Designing a nanobody against a bacterial Knr4/Smi1-like domain

A tryptophan on a helix is the landmark of this binding site, which also offers tyrosines, a phenylalanine and many acidic side chains. The target is a bacterial Knr4/Smi1-like domain-containing protein, and the binder is a nanobody of 118 residues. All structures and outcomes here come from computation, not from experiment.

Target sequence: MKNYLLDEGLFQYPESFKKLIELNLVDFDCWYLLDSEWALSLYEGLQERYPTRKLIPFAKRGDCDDTACFEIGKGNKVQLIHDFATEGWEQRKEFNDFWEWVEYAVKCMIEYNKEDGIE

Starting nanobody: EVQLVESGGGLVQPGGSLRLSCAASGYTVSDYYNGWYRQAPGKGREFVAAISRRSRTNYADSVKGRFTISRDNSKNTVYLQMNSLRAEDTAVYYCAALNPRGSPNYYWGQGTQVTVSS

Here is the predicted structure of the unmutated complex.
Amino acid sequence: MKNYLLDEGLFQYPESFKKLIELNLVDFDCWYLLDSEWALSLYEGLQERYPTRKLIPFAKRGDCDDTACFEIGKGNKVQLIHDFATEGWEQRKEFNDFWEWVEYAVKCMIEYNKEDGIE
Amino acid sequence: EVQLVESGGGLVQPGGSLRLSCAASGYTVSDYYNGWYRQAPGKGREFVAAISRRSRTNYADSVKGRFTISRDNSKNTVYLQMNSLRAEDTAVYYCAALNPRGSPNYYWGQGTQVTVSS
């Protein structure tokens, strides 16, 4: 059973995130929730590339380096980060909470599949 | 057991072309996300191009229209066709394979040098 929490004092995950894990809703085709090993690796990279931010990654797109993160100091908001961008140019989008990001991820999945002819 | 073997790097004049290849073994390229990244001297590694399991492609804005990622499933190989090369494209180019459910999740090649200089 994979663990999806980096926790150990780094961040308190919202109950909505834990709910998705409980439901095993971790694969949205082009968005994937990060297990703890993958999340730790990305966390370390994000700290190196964006040292003035405390980004806690929880999901990644498979077809580019867009990474969904919680951020310490920003409450329940979700930051969409284009990882490997020049520092100061990484921010793509901000969501009010995890559920809003989930809606976005599902919409991406639907649009992606419709464009491939899957109705 | 997964191996990514890169080839095709070299020295080229501005405006020239190169084709990079990434021969994969230990996995089937169509089952994974595959991509190319690059790292210029003194810079962080940056995204260049990716191809999804359903052959959808994405490119960094800096290379759109000049670079093309492709996959030949019969040869288990991913390519990066680089046209209209510029000095700014000088970098070590890495191929990568992403397995969202793997451990590790990324497999990386050792990189191949591309140098664009007159």

Numbering runs sequentially along each chain and follows no antibody scheme. At the start, the binder's CDR1 lies against target Tyr32 and Asp63, CDR2 reaches the helix bearing Tyr112, Glu115 and Asp116, CDR3 covers Trp38 and Lys60, and the framework meets Asp65 and Phe84. Every change is made to the best binder so far, called the incumbent.

The first design carries Arg54Tyr, and predicted binding is greatly weakened relative to the incumbent. This CDR2 arginine forms salt bridges with target Asp29 and Asp116 and a hydrogen bond to Asn113. Tyrosine has no positive charge to offer the aspartates, which probably matters, although the variant has no reliable pose to inspect.

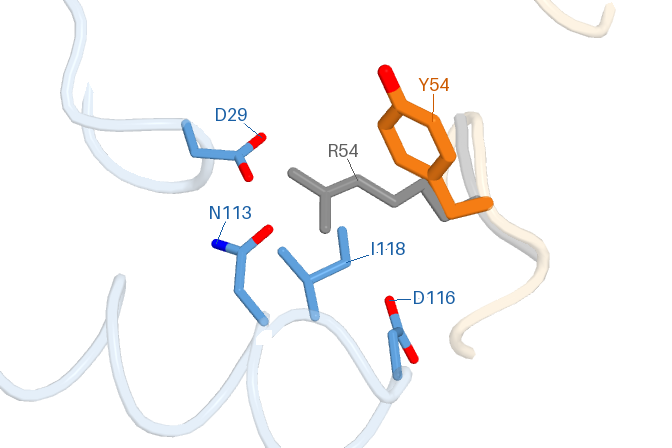
Arg54Tyr laid onto the earlier pose, with the old side chain gray, the new one orange, and target Asp29, Asn113 and Asp116 blue. Each close-up shows one of several predicted models, with close polar atoms joined by dashes; only those that persist from model to model count as bonds in the text.

With Leu98Ile+Ser103Ala, the modelled association with the target seems to deteriorate. In CDR3, Leu98 rests against target Trp38 and Gly62, while Ser103 only grazes target Glu37. Isoleucine branches closer to the backbone and may fit less well, but the variant cannot be placed with confidence, and either change could be responsible.

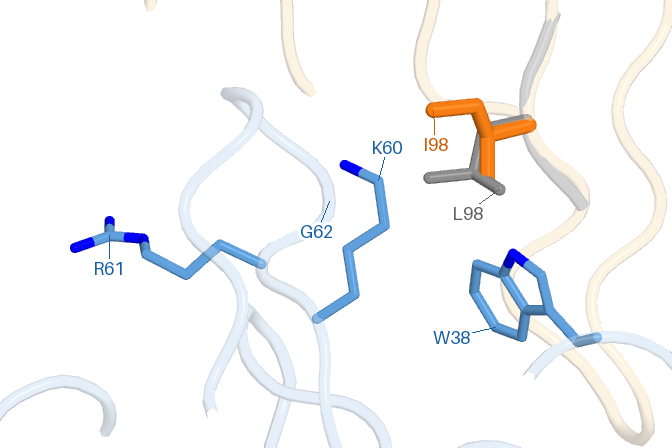
Leu98Ile laid onto the earlier pose, beside target Trp38, Lys60 and Gly62.

What Ser52Lys does, basically, is reduce predicted binding sharply. The small CDR2 serine donates or accepts a hydrogen bond at target Tyr112. No dependable pose emerges for the lysine, which may be too long for this spot. An acidic target does not necessarily welcome positive charge everywhere.

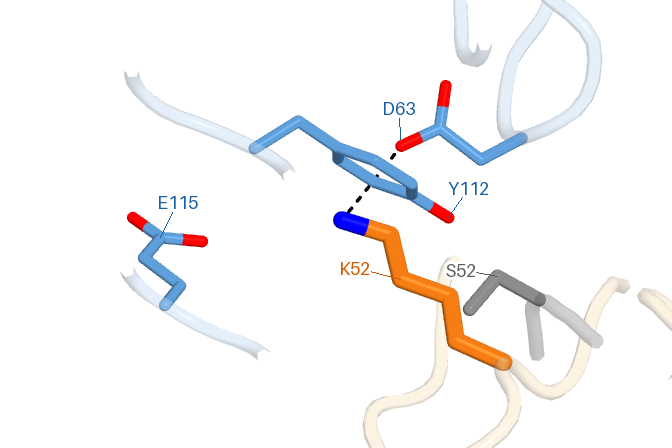
Ser52Lys with target Asp63, Tyr112 and Glu115.

With Tyr106Phe introduced, the computed affinity falls. This CDR3 tyrosine lies against target Lys60 and hydrogen-bonds to it. Phenylalanine keeps the ring and lacks only the hydroxyl, so that polar group appears useful, though the new contacts are uncertain.

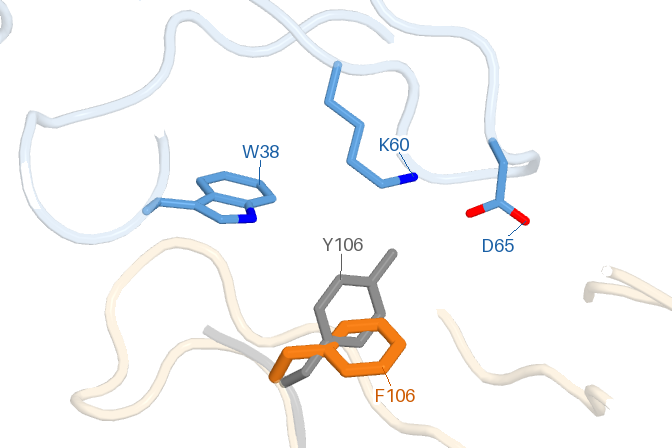
Tyr106Phe laid onto the earlier pose, near target Trp38, Lys60 and Asp65.

Predicted affinity following Tyr33Arg+Leu98Phe turns out higher, and this design becomes the incumbent. In CDR1, Tyr33 hydrogen-bonds to target Tyr32 and touches Gly62 and Asp63. Arg33 instead lies along target Asp63 and Cys64, hydrogen-bonds to the Asp63 backbone and forms a salt bridge with Asp65. Phe98 keeps the leucine's contacts with target Trp38 and Gly62 and adds Lys60.

A cation on an acidic loop and a broad ring beside a tryptophan both make chemical sense, and the credit cannot be divided between them. The framework also settles differently. Binder Phe47 leaves target Cys64 and Asp65 to rest on Phe84, with a hydrogen bond between their backbones. Binder Trp108 joins it there, while binder Ala50 loses touch with target Asp63.

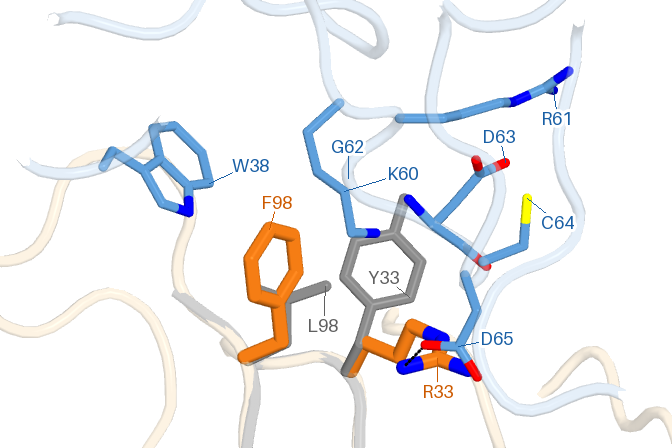
Tyr33Arg+Leu98Phe with target Trp38 and Lys60 through Asp65, the old binder laid onto the new pose.

What Arg53Tyr+Pro100Arg does to predicted binding is leave it about as is, so the incumbent stays. In the incumbent's pose, Arg53 of CDR2 hydrogen-bonds to target Tyr112, and tyrosine keeps such a bond while adding packing. In CDR3, the proline's packing against target Tyr32 gives way to a backbone hydrogen bond, and binder Tyr106 gains contact with target Phe84. These look like roughly even exchanges.

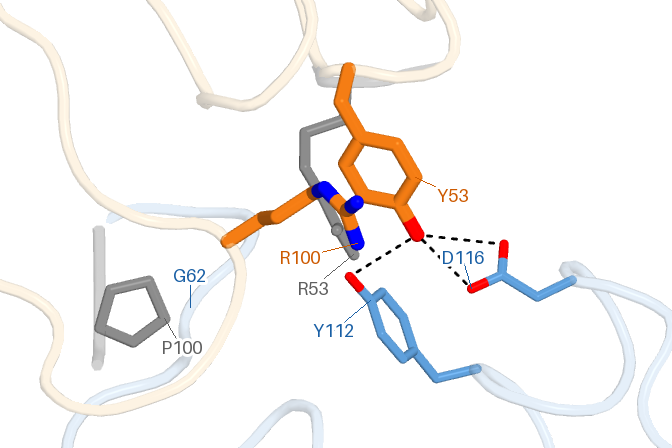
Arg53Tyr+Pro100Arg with target Gly62, Tyr112 and Asp116, the old binder laid onto the new pose.

The next change is Arg54Gly, and computed binding is much weakened relative to the incumbent. Arg54 now lies against target Tyr112 and Asp116, hydrogen-bonds to the Tyr112 backbone, and forms salt bridges with Glu115 and Asp116. Glycine keeps no steady contact, which probably explains the loss. Binder Arg33 also comes close to the like charge of target Lys60.

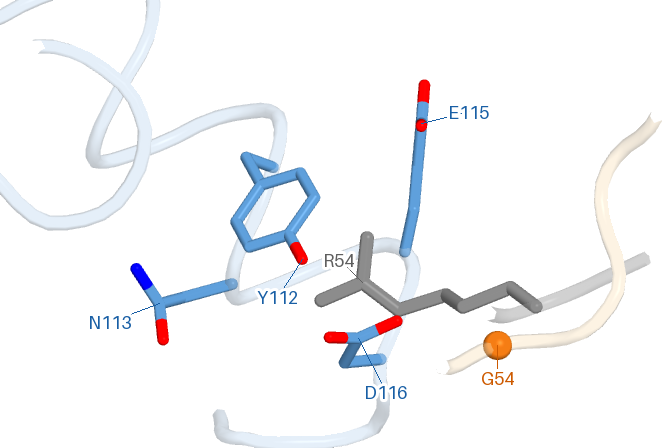
Arg54Gly with target Tyr112, Glu115 and Asp116.

With Arg101Tyr, the predicted association seems to deteriorate. This CDR3 arginine pairs with both Asp27 and Asp29 of the target and leans on Tyr32. The tyrosine manages only a hydrogen bond to Asp27, apparently a poor substitute for a charge between neighbouring carboxylates.

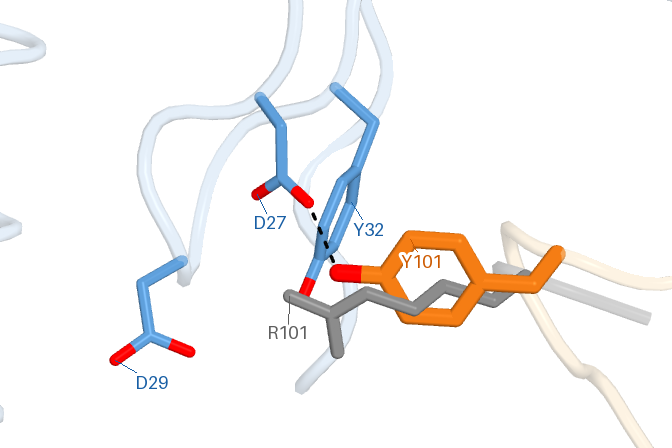
Arg101Tyr with target Asp27, Asp29 and Tyr32.

What Phe98Ala+Arg101Thr does is cut modelled binding severely. Alanine is presumably too small to cover target Trp38, Lys60 and Gly62 as the ring does, and threonine cannot form salt bridges to Asp27 and Asp29. There is no trustworthy pose, and the share of each change is unknown.

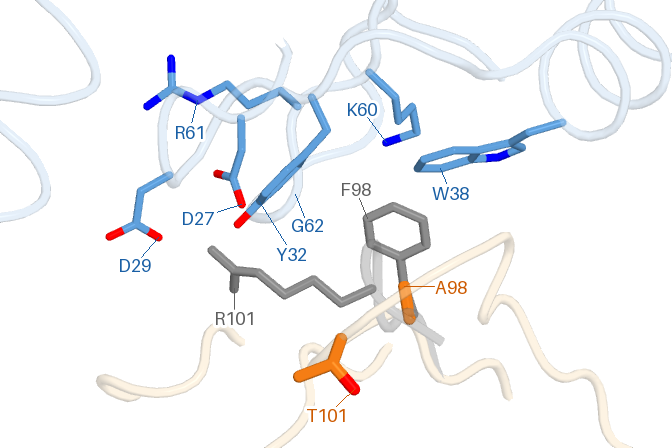
Phe98Ala+Arg101Thr laid onto the earlier pose, with target Asp27, Asp29, Trp38 and Lys60.

With Arg54Gly+Asn105Phe introduced, the expected affinity falls steeply. In CDR3, Asn105 touches target Trp38, and phenylalanine extends that contact to Leu34 and Lys60. However, binder Phe98 loses target Trp38, binder Phe47 loses its packing against target Phe84, and Gly54 hardly reaches target Asp116. The glycine is already very costly alone, and the added ring does not rescue it.

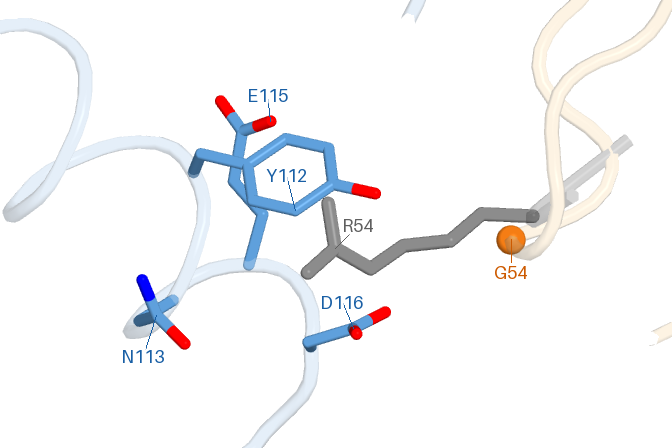
Arg54Gly beside target Tyr112, Asn113, Glu115 and Asp116.

Computed affinity following Arg56Lys+Phe98Tyr turns out essentially unchanged, and neither change is kept. In CDR2, Arg56 forms a salt bridge with target Glu115, which the lysine only brushes. Tyr98 preserves the phenylalanine's contacts and adds a hydrogen bond to the backbone of target Arg61, while binder Phe47 loses its packing against target Phe84. Gains and losses may cancel, or all may be small.

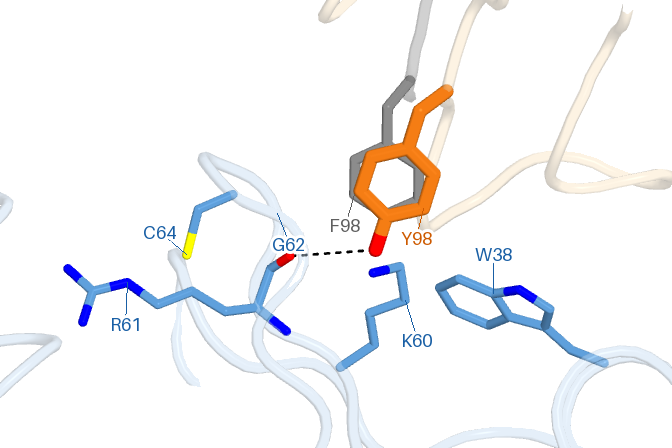
Phe98Tyr with target Trp38, Lys60, Arg61 and Gly62.

What Arg101His+Tyr106Gln does to predicted binding is weaken it greatly. Histidine, shorter and mostly neutral, loses the salt bridges to target Asp27 and Asp29 and finds no steady partner. Gln106 gives up target Lys60 and merely skims Tyr32 and Trp38. The binder adopts a different pose, suggesting that one or both original side chains help to position it.

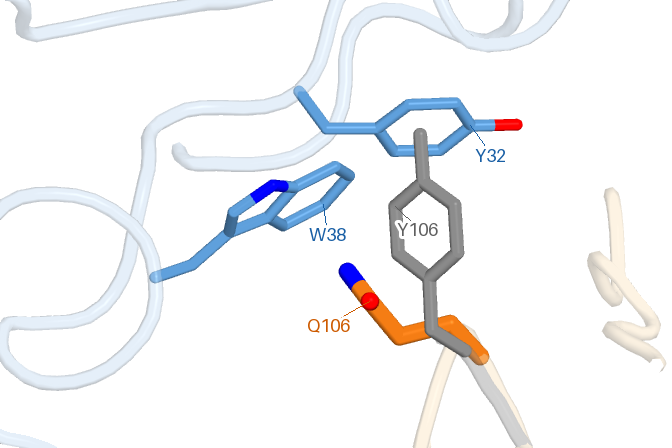
Tyr106Gln with target Tyr32 and Trp38, the old binder laid onto the new pose.

For Pro100Val+Asn105Asp, modelled binding is about unchanged relative to the incumbent, which remains in place. Valine, compact and nonpolar like proline, keeps the contact with target Tyr32 and adds Gly62. Asp105 trades packing against target Trp38 for a hydrogen bond to Ser41, and binder Tyr106 reaches target Phe84. Both CDR3 positions seem to allow some variation.

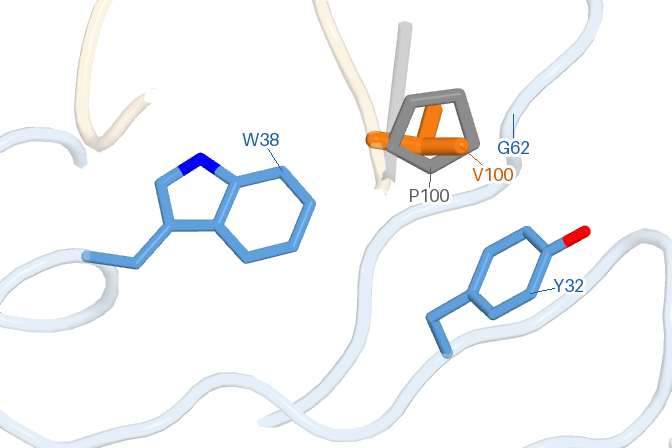
Pro100Val with target Tyr32, Trp38 and Gly62.

With Arg33Glu+Phe98Glu, the computed association seems to deteriorate badly, and no convincing pose is found. Glu33 would put a negative charge near target Asp63 and Asp65, while Glu98 would replace the ring against target Trp38 with a carboxylate that prefers water. Repulsion and lost packing are both plausible causes.

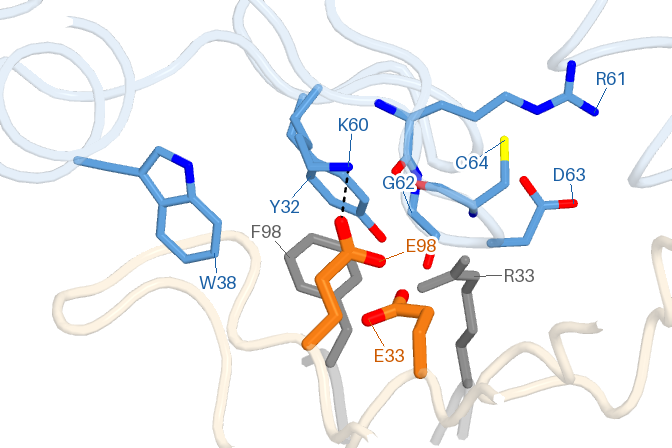
Arg33Glu+Phe98Glu with target Trp38, Lys60, Gly62 and Asp63.

What Arg54Leu+Tyr106Thr does, in short, is reduce predicted binding. Leucine still touches target Asp116 but cannot reproduce the arginine's salt bridges. Threonine loses target Lys60 and makes only glancing contact with Lys2, Tyr32 and Trp38. The pose changes as well, so the loss is hard to assign to either position.

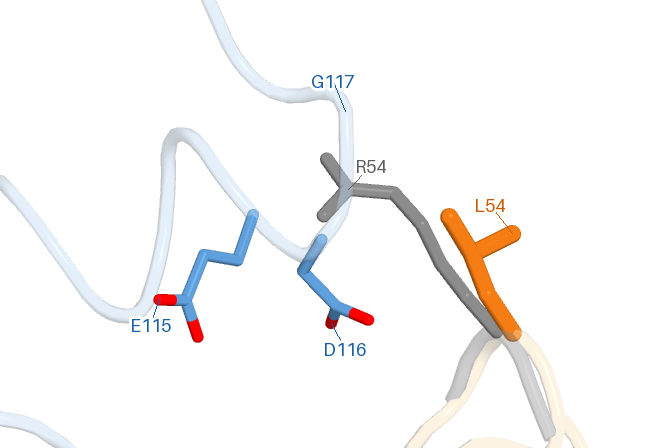
Arg54Leu with target Glu115, Asp116 and Gly117, the old binder laid onto the new pose.

With Gly102Leu introduced, the predicted affinity rises greatly, and this design becomes the incumbent. Neither residue at this CDR3 position makes steady contact with the target, so direct contacts do not explain the gain. Nearby, binder Asn105 gains a hydrogen bond to target Ser41, and binder Tyr106 settles against target Leu42 and Phe84. Leucine allows fewer backbone conformations than glycine, and may favor a loop shape that presents these neighbours better.

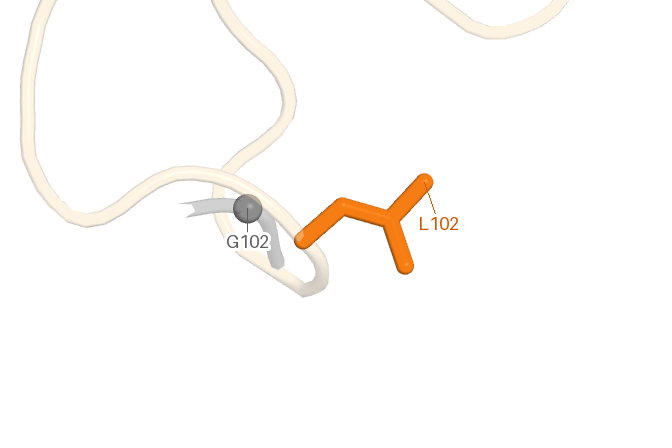
Gly102Leu, with no target residue close enough to be drawn.

Expected affinity following Thr57Ile turns out about the same, and the change is not kept. Neither side chain at this CDR2 position holds a contact with the target, so exchanging a polar group for a nonpolar one probably matters little to the interface.

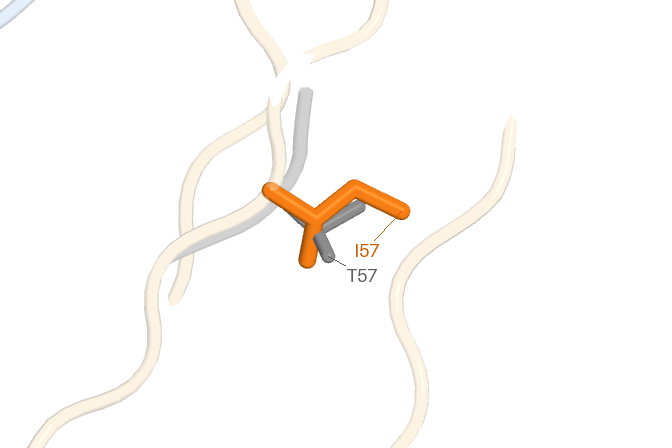
Thr57Ile, with no target residue near enough to appear.

The best design overall carries Tyr33Arg+Leu98Phe+Gly102Leu. It is predicted to bind far better than the starting nanobody, and its interface is modelled with confidence.

Final nanobody: EVQLVESGGGLVQPGGSLRLSCAASGYTVSDYRNGWYRQAPGKGREFVAAISRRSRTNYADSVKGRFTISRDNSKNTVYLQMNSLRAEDTAVYYCAAFNPRLSPNYYWGQGTQVTVSS

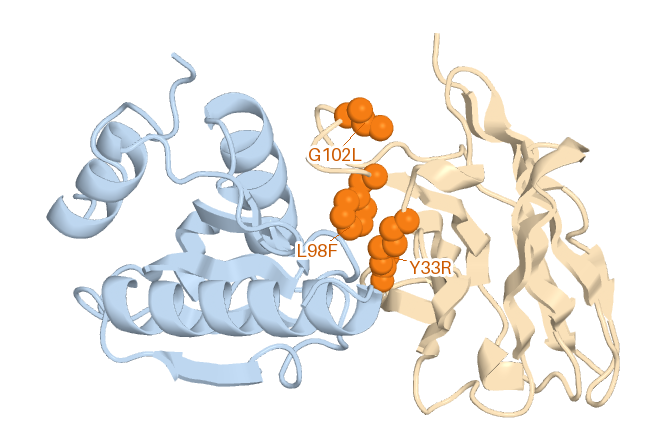
The whole final complex, with the target pale blue, the binder pale orange, and the side chains that differ from the start as orange spheres.

For this target, the predictions favor a binder that meets each acidic patch with an arginine. Binder Arg54 faces target Glu115 and Asp116, Arg101 faces Asp27 and Asp29, and Arg33 faces Asp63 and Asp65. Single changes support the first two, whereas the evidence for Arg33 always involves position 98 as well. Around target Trp38 and Lys60, the favored designs have an aromatic ring at binder position 98, either phenylalanine or apparently tyrosine, and a tyrosine with its hydroxyl at 106. Leucine is favored over glycine at 102, perhaps for loop shape, and framework residues Tyr37, Arg45, Phe47 and Trp108 complete the modelled interface around target Phe84.

Binder positions 53, 56, 57, 100 and 105 appear more forgiving, though mostly on the evidence of paired changes. The predictions argue against neutral replacements for Arg54 or Arg101, lysine at 52, glutamates at 33 and 98 together, and the combinations that remove the ring at 98 or 106.